The target is a YlbF family regulator from Mollicutes bacterium.

Target sequence: MLDVLIKTDDTIDLIDQSDIIKSLKKLKKEIDKNDEVQMLISNFNKHKKKYENDLIITKQLSLAKEELYNHPLIYEYRKLFNELNLSILLFNTKILKLLNNKSNVCNNGV

Starting binder sequence: SILERLEELARSDPENTVRVLVAAGRIAEVLLESADSIDPEARETLEFIKSEFEQNAERLRSQSSN

In silico complex, binder last:
Amino acid sequence: MLDVLIKTDDTIDLIDQSDIIKSLKKLKKEIDKNDEVQMLISNFNKHKKKYENDLIITKQLSLAKEELYNHPLIYEYRKLFNELNLSILLFNTKILKLLNNKSNVCNNGV
Amino acid sequence: SILERLEELARSDPENTVRVLVAAGRIAEVLLESADSIDPEARETLEFIKSEFEQNAERLRSQSSN
Repeated sequence: MLDVLIKTDDTIDLIDQSDIIKSLKKLKKEIDKNDEVQMLISNFNKHKKKYENDLIITKQLSLAKEELYNHPLIYEYRKLFNELNLSILLFNTKILKLLNNKSNVCNNGV
Repeated sequence: SILERLEELARSDPENTVRVLVAAGRIAEVLLESADSIDPEARETLEFIKSEFEQNAERLRSQSSN
């Protein structure tokens, strides 16, 4: 019951209605159905896996990464993804400070 | 950014902290839906952080119900 109310409050509605979340979801659908992008992803992952095994950076890996990351759909998606991912990391450190201050009763001096 | 607004909401009114953690968990969930395709290395970190948001929200709910 409370979980449904939390999902419908103003904060959750702002997230689901935000342009950045809507844009991420739209771009994800376009990426998933785009054969050219899927080939770029597969090619990059193949060369990346070889690098992870051999620890050798090749010209082919660098080119595959550049081709993938310069694709308009990937460029826009990564821009939004990276913005939110960095924001979540920063938020995590700040919210942990707030949570620790609430639970640290004994540090308020004796 | 939207996460800065969430942090400000929790800081200005601690009663909103559970809602803020649930909302941040939703954002992490959206990112996780695409992490394998875009940035597989981010998956492990996002899963850990989402789990921490959920655990802290549950802990705070238990405290307020007592």

Nothing here was measured: every structure and every outcome is a computer prediction.

## Step 1: R11E

What happens when R11E reverses a charge in the binder's first helix?

Result: Predicted affinity is essentially unchanged, and the starting design remains the baseline. Arginine and glutamate both only graze target L98, which suggests that charge matters little at this edge of the interface.

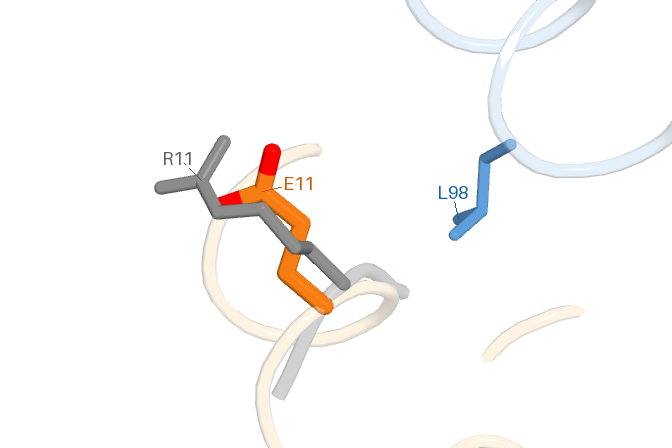
R11E beside target L98, with the old side chain in gray, the new one in orange and target residues in blue. In every panel, a dashed line is a polar contact in that particular model; only those that persist from model to model count as bonds in the text.

## Step 2: D39N

How does the binder fare with D39N, in the loop between helices 2 and 3?

Result: The variant ranks level with the baseline and is not kept. Aspartate rests against target F81. The neutral asparagine does too, and adds hydrogen bonds to target R78 and N82. These may bring little because exposed polar groups can bond just as well to water.

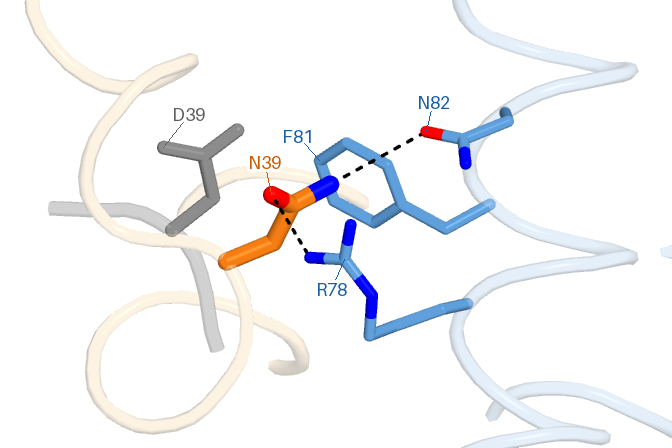
D39N with target R78, F81 and N82.

## Step 3: L46H and R61L

What follows from making L46H and R61L together in helix 3?

Result: The pair underperforms badly in silico and is discarded. Binder L46 lies lightly against target F81, N85 and I88, while R61 has no consistent partner on the target. The variant cannot be placed reliably, so its contacts are unknown. A polar histidine may fit poorly in the leucine's largely hydrophobic surroundings, but this step cannot separate the two mutations.

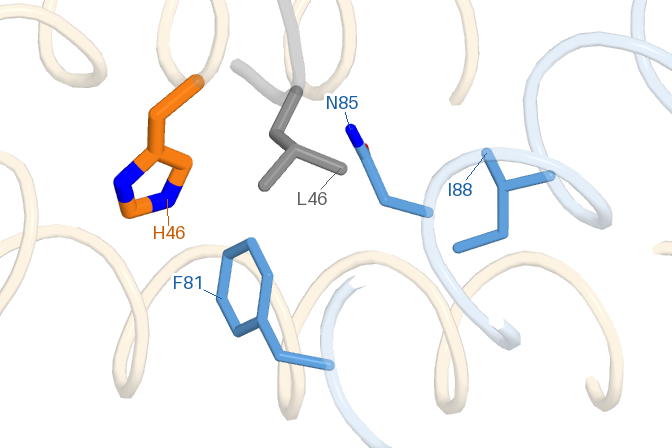
L46H near target F81, N85 and I88, with the variant laid onto the earlier design's pose.

## Step 4: V30Q

What does V30Q, in helix 2, do to the prediction?

Result: Predicted affinity decreases, so the baseline stays. Valine sits against target I21, whereas the longer, polar glutamine only skims I21 and K25. Nearby, binder R26 loses its salt bridge to target D16, though it also moves away from the like charge of K25. The lost packing and the lost salt bridge could both contribute.

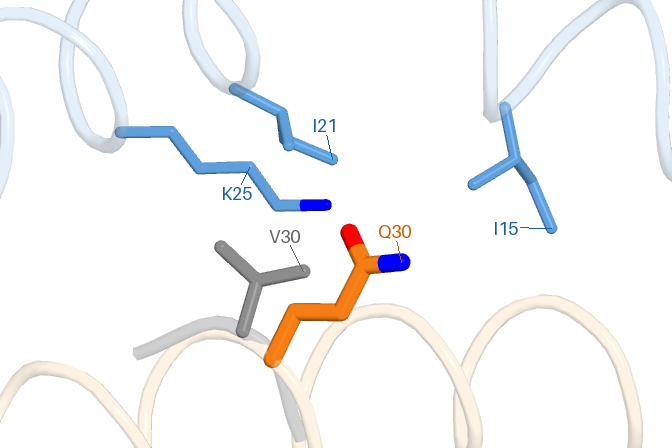
V30Q with target I15, I21 and K25.

## Step 5: E7F and R26Y

How do E7F in helix 1 and R26Y in helix 2 perform together?

Result: This variant outperforms the baseline in silico and replaces it, so both mutations carry forward. Binder E7 contacts target F91 and K94, and phenylalanine extends that reach to I95 and L98, a hydrophobic patch well suited to a ring.

Binder R26 forms a salt bridge with target D16 but lies close to the positive K25. Tyrosine hydrogen bonds to both and lays its ring against I12, I15 and D16, plausibly trading repulsion for packing. Elsewhere, the backbone of binder I38 gains a hydrogen bond to target R78, and binder V30 loses contact with target I21. Neither mutation can be credited alone.

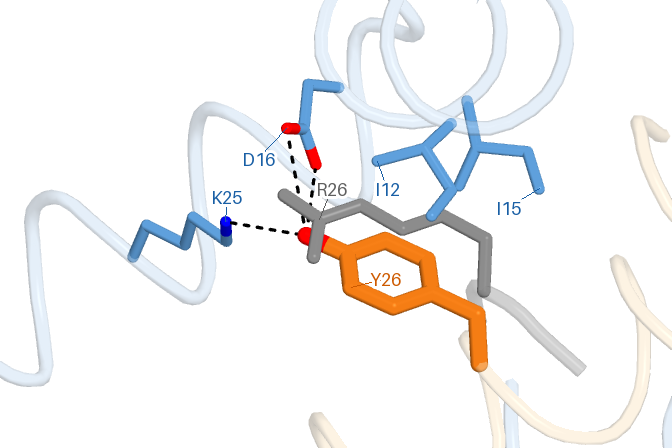
R26Y with target I12, I15, D16 and K25.

## Step 6: L31V

What is the effect of shortening a helix 2 side chain with L31V?

Result: The variant is inferior by the score and is dropped. Leucine nestles against target F81, L84 and N85. Valine keeps the first two and touches I88 in place of N85, while binder I27 loses its contact with target L84. The shorter, beta-branched side chain probably fills this site less well, and valine is also a poorer helix former.

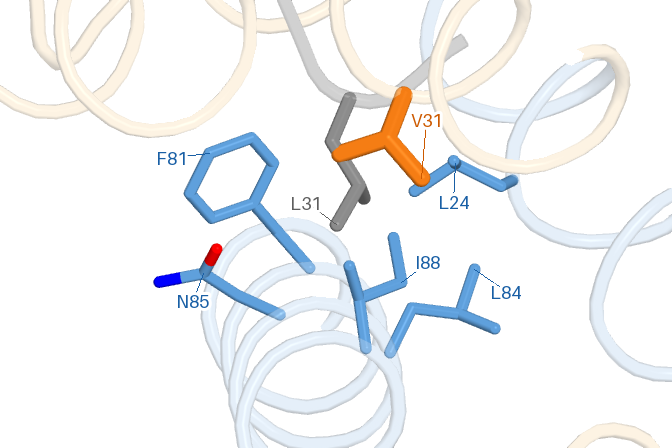
L31V with target L24, F81, L84, N85 and I88.

## Step 7: L31K and D39F

What comes of pairing L31K in helix 2 with D39F in the loop?

Result: Predicted affinity decreases sharply, and neither mutation is kept. Lysine retains the leucine's partners, reaches target I88 and hydrogen bonds to N85. Phenylalanine at binder position 39 spreads from target F81 to Y77 and R78, while binder I38 loses its hold on R78.

The added contacts evidently do not make a better design. Burying a charge among hydrophobic residues is a plausible cost, and would agree with position 31 preferring leucine, but D39F may share the blame.

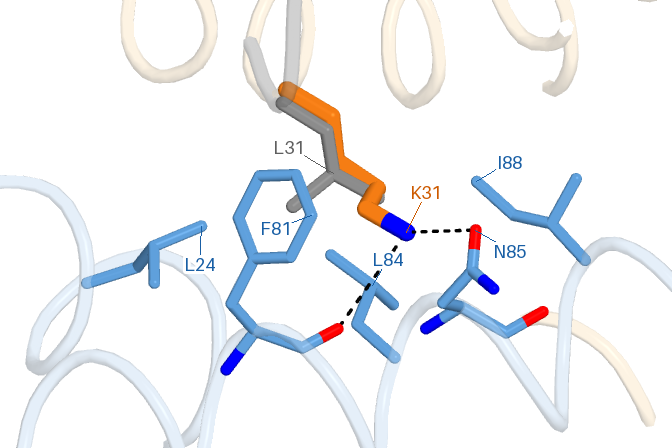
L31K with target L24, F81, L84, N85 and I88.

## Step 8: E4D and T17R

How does the design respond to E4D in helix 1 plus T17R in helix 2?

Result: Its rank hardly moves, and the baseline stands. Binder E4 has no regular target contact, whereas aspartate forms a salt bridge with target K94. Binder T17 just brushes target L99, and arginine leans on L98. Any benefit from these peripheral contacts may be small, or offset by the loss of the hydrogen bond between binder I38 and target R78.

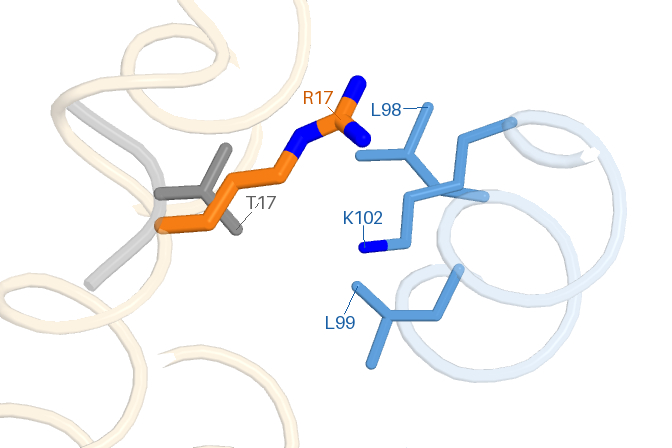
T17R with target L98, L99 and K102.

## Step 9: D39N

What does D39N do on a baseline that now carries F7 and Y26?

Result: Predicted affinity again holds steady, and D39 stays. Asparagine keeps the contact with target F81 and hydrogen bonds to N82, this time without bonding to R78. In two backgrounds, then, this loop position appears indifferent to the choice between acid and amide.

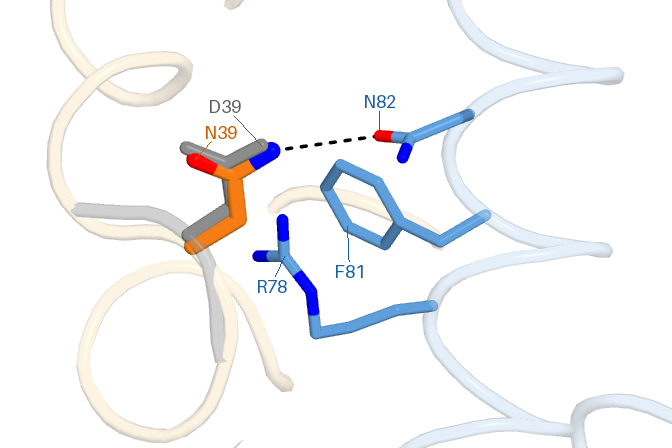
D39N with target R78, F81 and N82.

## Step 10: I2R

What happens with I2R, near the binder's N-terminus?

Result: The variant ranks far worse and is set aside. Isoleucine lies against target I15, but arginine shifts to D16 and I20, and binder Y26 loses its contact with I15 as well. A new salt bridge between binder E4 and target K94 does not make up the difference. Target I15 seems to need hydrophobic cover, which the charged arginine does not supply.

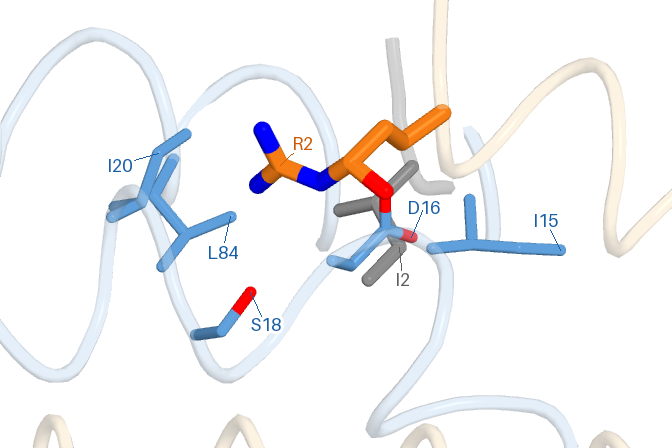
I2R with target I15, D16, S18, I20 and L84.

## Step 11: L46E

How does L46E in helix 3 fare as a single mutation?

Result: It is greatly inferior by the score, so L46 remains. In this baseline the leucine contacts target I88, and with glutamate the prediction settles on no dependable binding arrangement. Both polar replacements tried here, histidine and glutamate, appear in variants with this problem. Leucine may support the binder's own helical core as well as the interface, which would explain why a modest contact matters so much.

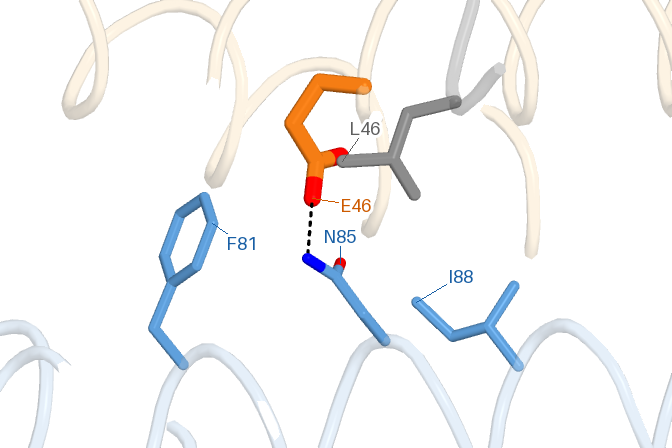
L46E near target F81, N85 and I88.

## Step 12: A28V

What does the extra bulk of A28V do in helix 2?

Result: The variant performs on a par with the baseline in silico and is not adopted. Alanine scarcely reaches target I88, while valine makes firm contact. Binder I49 also meets I88, but binder F53 loses it, so packing around this target residue seems to be redistributed without a net gain.

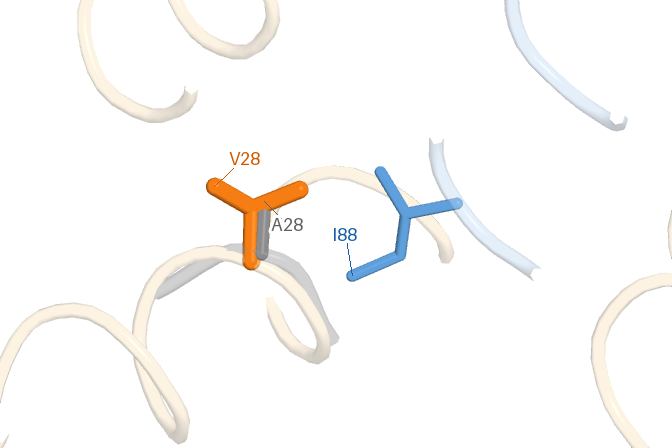
A28V beside target I88.

## Step 13: S37F

What is the outcome of S37F, toward the end of helix 2?

Result: Predicted affinity increases, and S37F joins the baseline. Serine makes only glancing contact with target I41 and L68. Phenylalanine settles among I41, F44 and I74, apparently filling a hydrophobic site that a small polar residue leaves open.

Its neighbours adjust too. Binder I38 meets target I74, binder P40 meets target F44, and the backbone of binder D36 hydrogen bonds to target K48. The gain comes even though binder I38 loses its hydrogen bond to target R78 and binder A42 draws away from target F81.

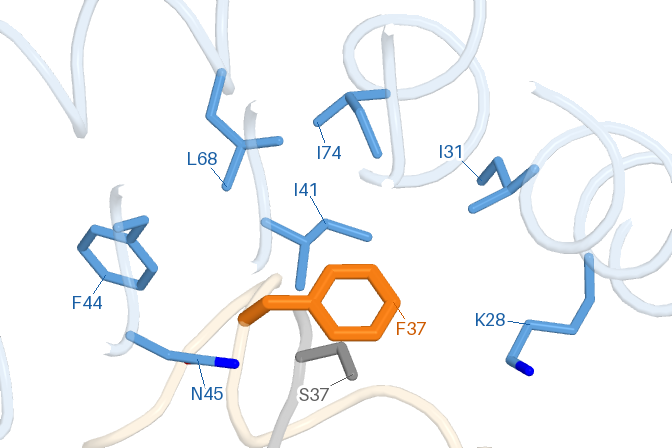
S37F with target K28, I31, I41, F44, N45, L68 and I74.

## Step 14: I2A and A42H

How do I2A in helix 1 and A42H in helix 3 work as a pair?

Result: They underperform the baseline in silico and are not retained. Alanine at binder position 2 gives up target I15 and only grazes L14 and S18. At position 42, histidine rests against target F81, where alanine merely brushes N85. Binder D39 gains a salt bridge with target R78, and binder P40 loses target F44. Uncovering I15 would fit the outcome of I2R, although A42H could also contribute.

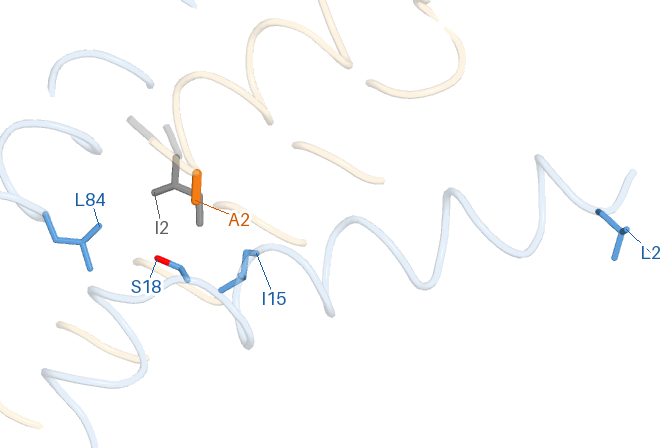
I2A with target L2, I15, S18 and L84.

## Step 15: P14A

What changes with P14A, at the start of helix 2?

Result: The variant is neither superior nor inferior by the score, and proline stays. Both residues make only marginal contact with target K102, and no other contacts change. The proline's rigidity does not seem essential here.

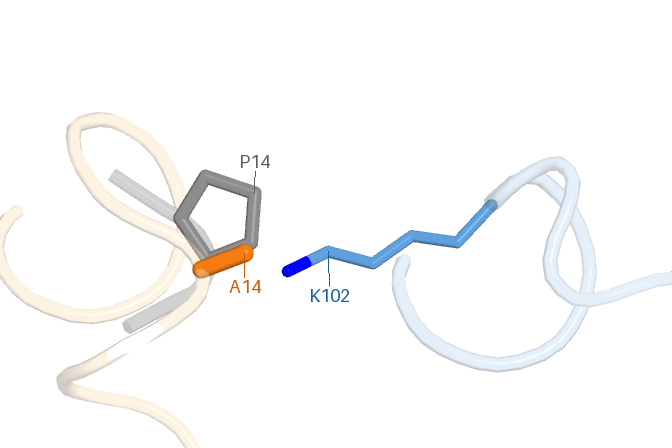
P14A beside target K102.

## Step 16: R19A

What happens when R19A trims a long side chain in helix 2?

Result: The variant ranks better and becomes the baseline. The arginine, which pairs with target D9 in the starting design, by now lies along target I6 and K7 and hydrogen bonds to the backbone of I6. Alanine gives up that bond and sits against K7 and T8. Binder I2 also gains contact with target L14, and binder A23 with target T11. Removing a bulky positive residue beside target K7 may let the helices fit together more closely.

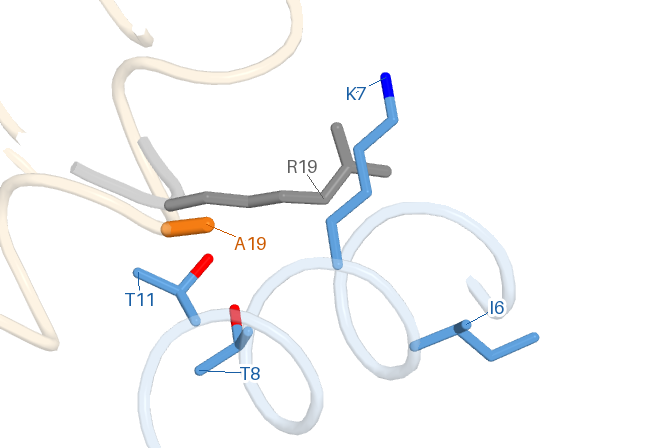
R19A with target I6, K7, T8 and T11.

## Step 17: N16D and D36L

What do N16D and D36L, at opposite ends of helix 2, do together?

Result: Predicted affinity decreases steeply, and the baseline is kept. Binder position 16 remains marginal, with asparagine skimming target K7 and aspartate skimming I6. Leucine at position 36 contacts target K28, but the backbone hydrogen bond to target K48 disappears. Binder I2, A19 and I38 also lose target L14, T8 and I74, respectively, all contacts gained in steps 13 and 16. This suggests a shift across the interface, though the contacts do not reveal which mutation causes it.

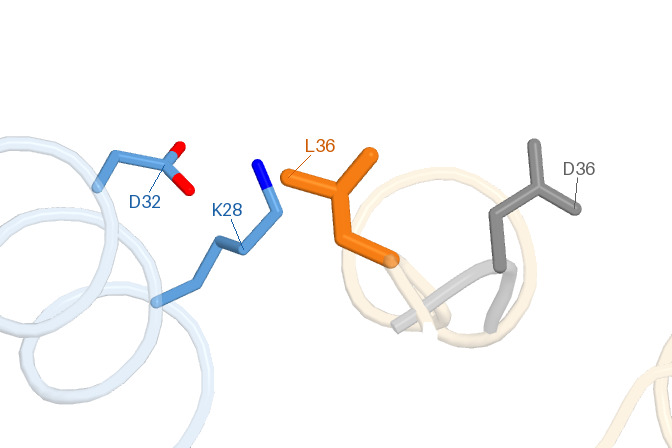
D36L with target K28 and D32, with the old binder laid onto the new pose.

## What this target wants

The best design is the baseline from step 16, carrying E7F, R26Y, S37F and R19A. It ranks far better than the starting design, and its interface is predicted with confidence.

Final binder sequence: SILERLFELARSDPENTVAVLVAAGYIAEVLLESADFIDPEARETLEFIKSEFEQNAERLRSQSSN

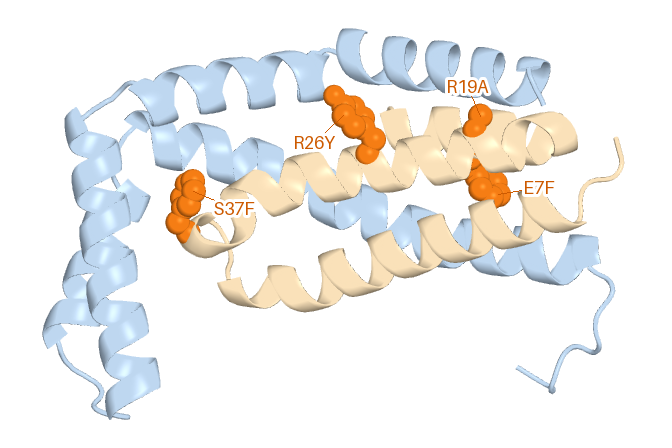
The whole final complex, with the target in pale blue, the binder in pale orange and the side chains that differ from the start as orange spheres.

The predictions favor broad hydrophobic coverage of the target's helices. Binder I2 covers target L14 and I15, while binder L31 meets target F81, L84 and N85. Binder L3, I27 and F53 surround target I88, although these three positions are untested. Position 46 favors keeping leucine despite its limited target contact.

Aromatic rings are favored where they can reach uncovered hydrophobic surface. The clearest case is binder F37 among target I41, F44 and I74. Binder F7, against target F91, I95 and L98, and binder Y26, which combines packing with hydrogen bonds to target D16 and K25, are supported as a pair. Position 19, facing target K7 and T8, does better with a small alanine than with arginine.

The predictions argue against arginine at binder position 2, glutamine at 30, valine at 31 and glutamate at 46. Paired mutations also cast doubt on lysine at 31, on alanine at 2 and on making N16D and D36L together. Extra hydrogen bonds and salt bridges at the rim bring no clear predicted gain, so the priority is close nonpolar packing, with charges kept out of the hydrophobic sites.